A phenylalanine in a loop of the target offers its aromatic ring to a cluster of binder side chains. The target is a predicted glyoxalase/bleomycin resistance protein/dioxygenase from Acholeplasmataceae, and the binder is a 73-residue helical miniprotein. All structures and binding effects here are computed, and none is measured in an experiment.

Target sequence: MFKRIDTAFVYVSNMEASVNWYKEILGLKVALDYPGYVSFKLGETYLTLIQNKDQINQKFSTFNFFVDDAFATHQYLTEKFVEVTEIKSDGVDHFAFFDLDGNRLEICSFK

Starting binder: GLSEEEKEIIRKYLRILLKYARKNKDSELILSIVKVILKAMEEDAEFEDIMEDLFKLIKEAAKKDPDFLLELQ

That ring is the target's Phe81, approached by both the first and second helices of the binder. Changes are always in the binder, and each mutant is made from and compared with the running best, initially the starting design.

## Mutant 1: Arg15Leu

Arg15, in the binder's first helix, has no consistent contact with the target. What happens when leucine takes its place?

Result: Predicted binding is far weaker. The calculation cannot place the binder reliably, and contacts offer no explanation. Trading charge for a hydrophobic surface may matter even outside the interface.

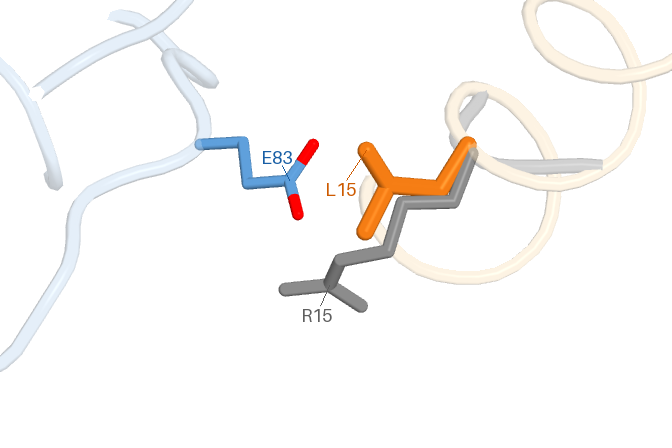
Arg15Leu overlaid on the earlier pose near target Glu83, with the old side chain gray, the new one orange and target residues blue. Dashes in these pictures mark polar contacts in a single prediction; some don't hold up in repeat predictions, and the text doesn't count them.

## Mutant 2: Arg22Leu and Glu28Pro

First-helix Arg22 hydrogen-bonds to the backbone of target Asp99 and Leu100 and rests against Asp101 and Gly102. Second-helix Glu28 grazes target Asn14. How do leucine and proline fare here?

Result: The calculation strongly disfavors the pair and finds no trustworthy binding arrangement. Leucine cannot supply arginine's hydrogen bonds, and proline can distort a helix, so either could be responsible.

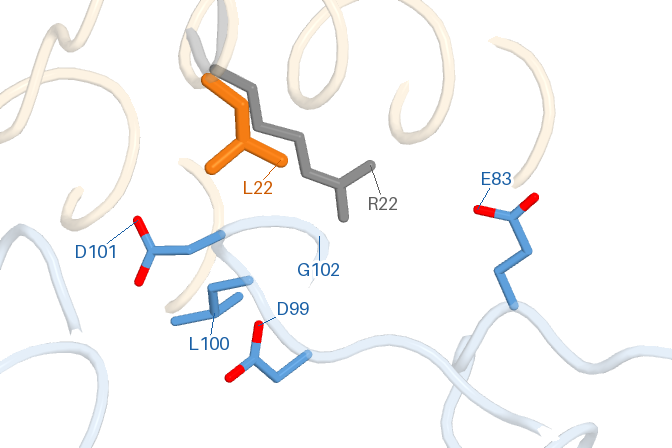
Arg22Leu overlaid on the earlier pose beside target Asp99, Leu100, Asp101 and Gly102.

## Mutant 3: Leu31Ile and Leu38Tyr

In the second helix, Leu31 lies against target Glu16 and Ala17, and Leu38 against Glu24. What do isoleucine and tyrosine do there?

Result: The modelled interaction gets weaker. Ile31 only brushes target Asn14 and Ala17, while Tyr38 skims Asn20, Trp21, Glu24 and Ile25. Binder Leu18 and Ser27 lose their contacts, suggesting that the new shapes unsettle the fit.

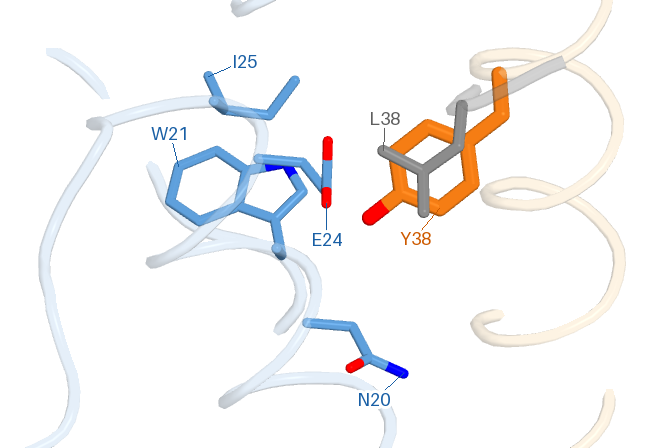
Leu38Tyr beside target Asn20, Trp21, Glu24 and Ile25.

## Mutant 4: Met41Ala and Glu48Asp

Second-helix Met41 touches target Ile25, Lys80 and Phe81, while third-helix Glu48 has no regular partner. What follows from shortening both?

Result: The pair is expected to enhance affinity and becomes the running best. Ala41 makes a backbone hydrogen bond with target Lys80, and binder Leu38 gains contact with Ile25. Asp48 stays out of contact. Less bulk at 41 may let the helix settle closer, though neither change is tested alone.

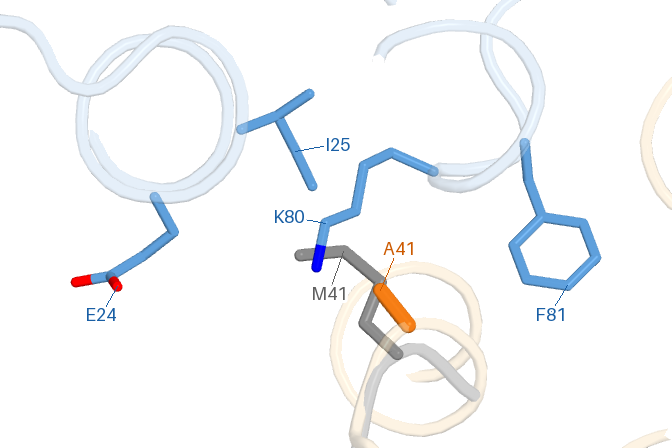
Met41Ala near target Ile25, Lys80 and Phe81.

## Mutant 5: Ile10Val and Leu31Ala

First-helix Ile10 leans on target Phe81, and Leu31 on Glu16 and Ala17. How does the interface respond to smaller side chains?

Result: Predicted binding is about the same, and the running best stands. Val10 still reaches the ring, Ala31 lightly touches target Asn14 and Ala17, and Ala41 loses its hydrogen bond. The removed bulk may be dispensable, or the effects may cancel.

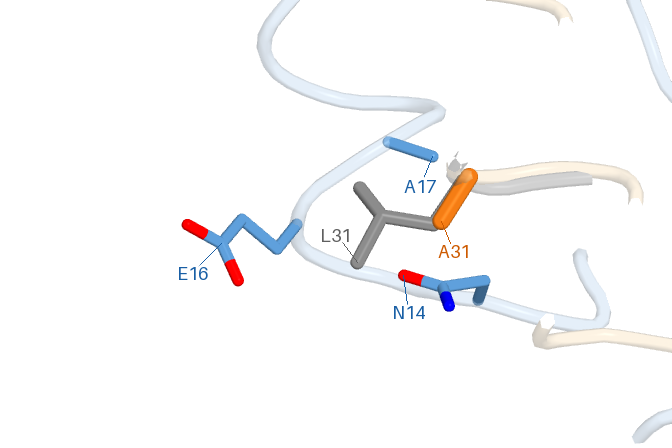
Leu31Ala near target Asn14, Glu16 and Ala17.

## Mutant 6: Leu31Gly

Leu31 still meets target Glu16 and Ala17. What if its side chain goes altogether?

Result: The modelled interaction gets stronger, and Gly31 joins Ala41 and Asp48 in the running best. It makes only glancing contact with target Asn14 and Ala17, much as alanine does, so contacts do not explain the gain. Glycine usually destabilizes helices, but here it may allow a closer approach.

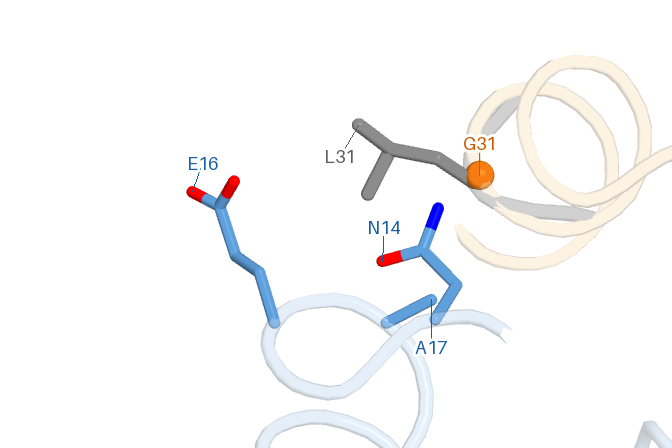
Leu31Gly near target Asn14, Glu16 and Ala17.

## Mutant 7: Leu2Ala and Leu38Tyr

In the running best, Leu2 in the opening loop touches target Phe81, and Leu38 meets Glu24 and Ile25. What comes of shrinking one and enlarging the other?

Result: Predicted binding is much weaker. Ala2 loses the ring. Tyr38 hydrogen-bonds to the backbone of target Asn20 and Trp21 and touches Ile25, and Ala41 nestles against Lys80. However, binder Val34 loses Ala17 and Trp21, and Leu18 loses Leu100. Both mutants containing Tyr38 suffer, hinting that its bulk displaces neighboring contacts, though it is never isolated.

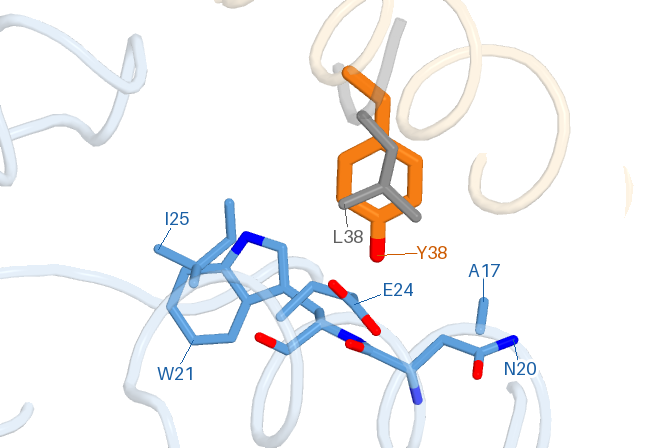
Leu38Tyr among target Ala17, Asn20, Trp21, Glu24 and Ile25.

## Mutant 8: Glu4Lys and Lys25Gly

First-helix Glu4 sits near the similarly charged target Glu79, while Lys25, in a binder loop, forms a salt bridge with Asp54. How much do these charges matter?

Result: The modelled interaction hardly changes, and neither change is kept. Lys4 finds no lasting partner, and Gly25 just grazes target Lys53. Relieved repulsion might offset the lost bridge, or both may count for little.

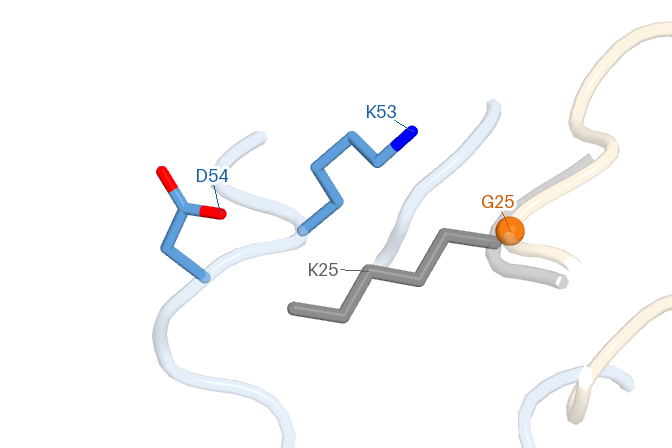
Lys25Gly near target Lys53 and Asp54.

## Mutant 9: Lys7Arg

First-helix Lys7 forms a salt bridge with target Glu79 and lies along Phe81. How does arginine compare?

Result: The calculation has no clear preference, so lysine stays. Arg7 keeps the ring contact and hydrogen-bonds to the Glu79 backbone instead, while binder Glu4 is no longer near Glu79. One polar contact apparently serves about as well as the other.

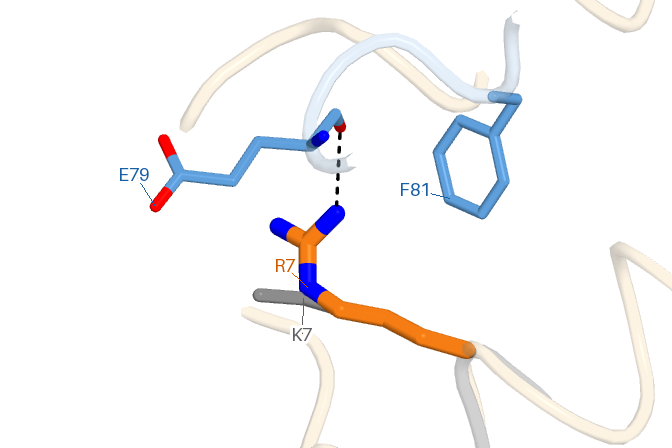
Lys7Arg beside target Glu79 and Phe81.

## Mutant 10: Leu14Ala and Ile30Thr

First-helix Leu14 contacts target Phe81, and second-helix Ile30 contacts Asn14 and Leu100. What is the effect of alanine and threonine?

Result: The pair is expected to reduce affinity sharply. Ala14 no longer holds the ring, and Thr30 only skims target Ser13, Leu100 and Asp101. Binder Leu2 loses Phe81 and Val34 loses Trp21, although Arg15 gains Glu83 and Ser27 settles against Asn14. Thinning two hydrophobic patches probably causes the drop, in unknown shares.

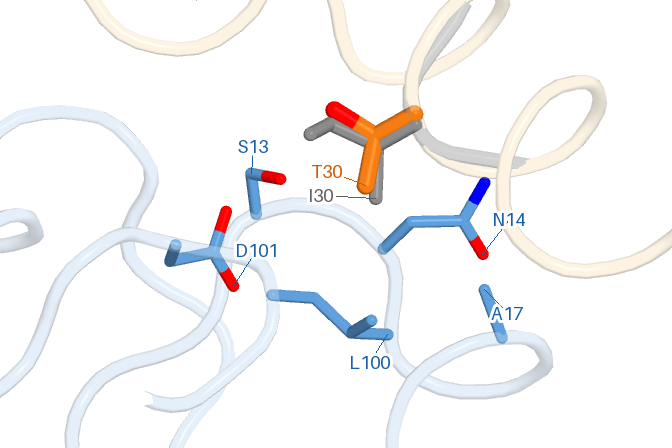
Ile30Thr near target Ser13, Asn14, Leu100 and Asp101.

## Mutant 11: Lys7Met

Lys7 pairs with target Glu79 and touches Phe81. What does an uncharged chain of similar length do?

Result: Predicted binding is essentially unchanged, and lysine again stays. Met7 rests against both residues without a salt bridge, and binder Glu4 is no longer close to Glu79. With lysine, arginine and methionine all comparable, reaching the ring seems more relevant than charge.

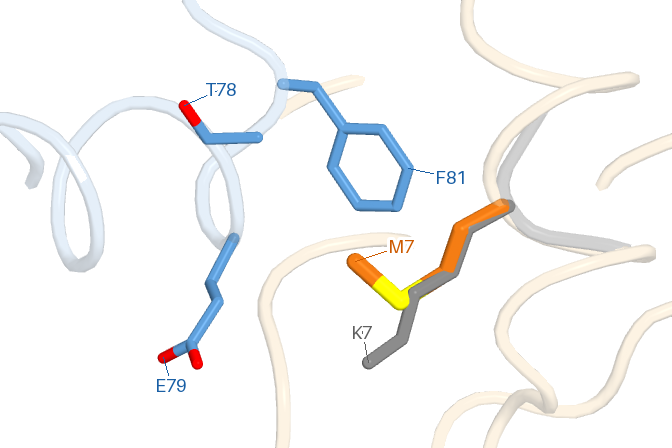
Lys7Met beside target Thr78, Glu79 and Phe81.

## Mutant 12: Glu4Lys and Val34Asn

Glu4 lies near target Glu79, while second-helix Val34 sits against Ala17, Trp21 and Leu100. How do a reversed charge and a polar amide fare?

Result: Little effect on affinity is expected, and the running best stands. Lys4 again has no steady partner, and binder Leu18 loses Leu100. Asn34 keeps valine's three neighbors and adds a hydrogen bond to the Ala17 backbone, which may offset the cost of putting a polar group in a hydrophobic patch.

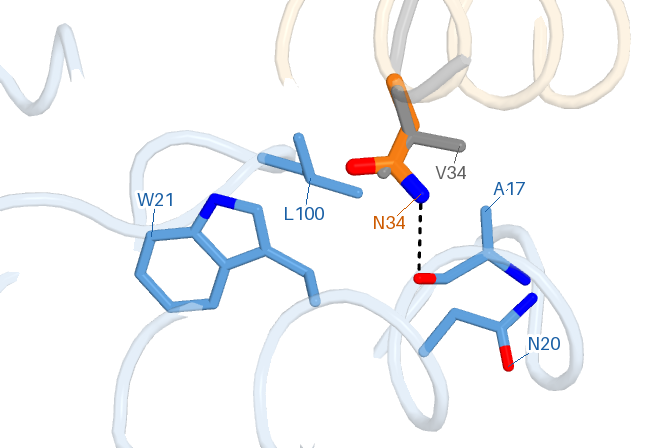
Val34Asn among target Ala17, Trp21 and Leu100.

## Mutant 13: Arg11Met and Ala40Tyr

First-helix Arg11 hydrogen-bonds to the backbone of target Thr78 and lies against Thr78 and Phe81. Second-helix Ala40 also touches Phe81. What do methionine and tyrosine bring?

Result: The modelled interaction gets far weaker. Met11 keeps only the ring, which Tyr40 merely brushes. Binder Lys7 loses its salt bridge, Glu4 parts from Glu79, and Leu38 gains Asn20. The missing hydrogen bond, crowding by tyrosine, or both could be responsible.

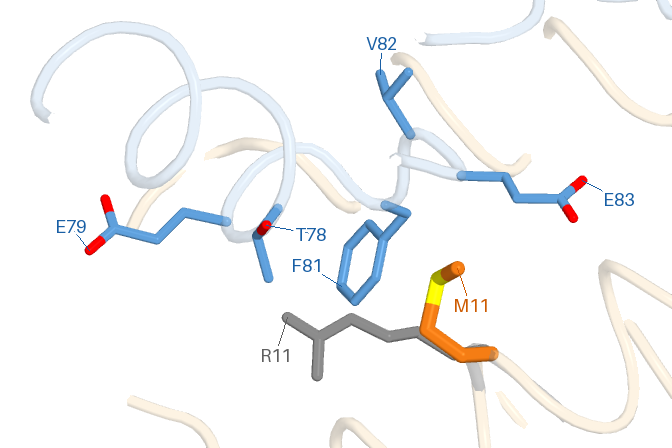
Arg11Met near target Thr78, Glu79 and Phe81.

## Mutant 14: Ser27Ala

Second-helix Ser27 touches target Ser13 and makes a backbone hydrogen bond with Asn14. Does its hydroxyl matter?

Result: The calculation rates the two about equally, so serine remains. Ala27 preserves both contacts, suggesting that they do not need the hydroxyl.

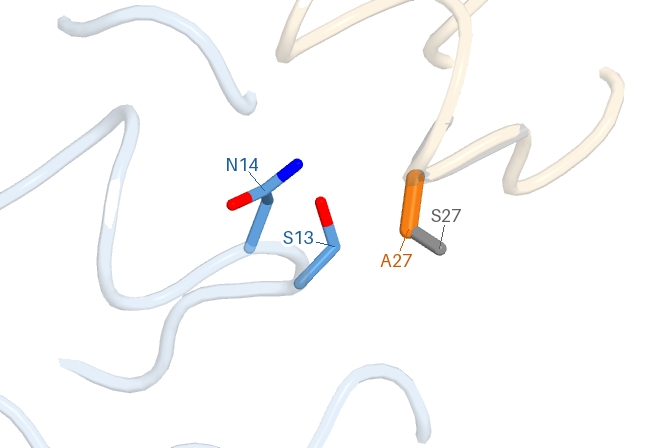
Ser27Ala beside target Ser13 and Asn14.

## Mutant 15: Leu14Ile

Leu14 rests on target Phe81. What happens when its side chain branches closer to the backbone?

Result: Predicted binding holds about level, and leucine stays. Ile14 still meets the ring, though binder Leu2 loses it. Either hydrophobic shape appears large enough.

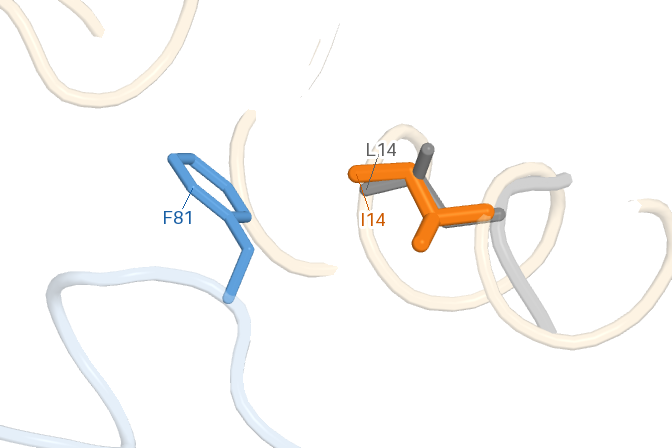
Leu14Ile beside target Phe81.

## Mutant 16: Arg11Met and Arg22Tyr

Arg11 hydrogen-bonds to the target backbone at Thr78, and Arg22 does so at Asp99 and Leu100. How do uncharged replacements compare?

Result: This mutant is heavily disfavored by the calculation. Met11 touches target Phe81 and Glu83, and Tyr22 touches Ile56 and Asp101, but neither retains those hydrogen bonds. Binder Arg15 gains a salt bridge with Glu83, while Lys7 loses its own and Glu4 again parts from Glu79. The lost backbone bonds are a likely cause, consistent with the other mutants at 11 and 22, though neither arginine is changed alone.

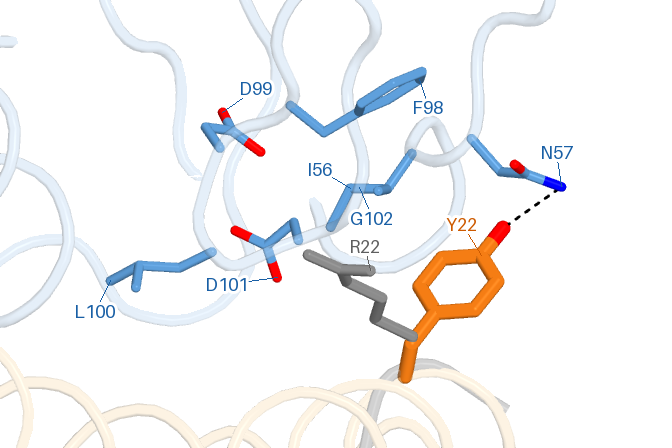
Arg22Tyr near target Ile56, Asp99, Leu100 and Asp101.

## What the target wants

The overall best is mutant 6, carrying Leu31Gly, Met41Ala and Glu48Asp. Its interface is confidently modelled, and its predicted binding is far stronger than the starting design's.

Final binder: GLSEEEKEIIRKYLRILLKYARKNKDSELIGSIVKVILKAAEEDAEFDDIMEDLFKLIKEAAKKDPDFLLELQ

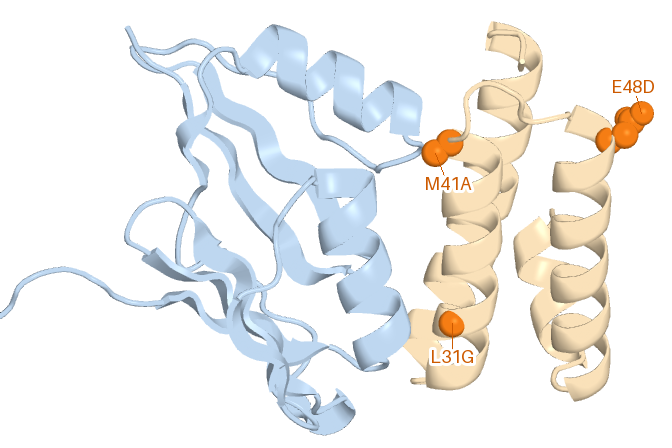
The final complex, with the target pale blue, the binder pale orange and side chains that differ from the start as orange spheres.

The predictions favor surrounding target Phe81 with hydrophobic surface from binder positions 2, 7, 10, 11, 14 and 40. Position 7 accepts long side chains with or without charge, and 14 accepts leucine or isoleucine. They also favor keeping Arg11 and Arg22, which bond to the target backbone, and Arg15, whose role is unexplained.

Around target Ala17, Trp21, Ile25 and Leu100, the favored design offers Leu18, Ile30, Val34 and Leu38, with asparagine tolerated at 34 alongside Glu4Lys. The second helix appears to benefit from minimal bulk: glycine at 31 and, tested together with Asp48, alanine at 41. The charges at 4 and 25 and the hydroxyl at 27 seem less important.

The calculations argue against leucine at 15. On evidence from paired changes only, they also discourage replacing Arg11 or Arg22, placing tyrosine at 38 or 40, putting proline at 28, and shrinking the hydrophobic side chains at 2, 14 or 30.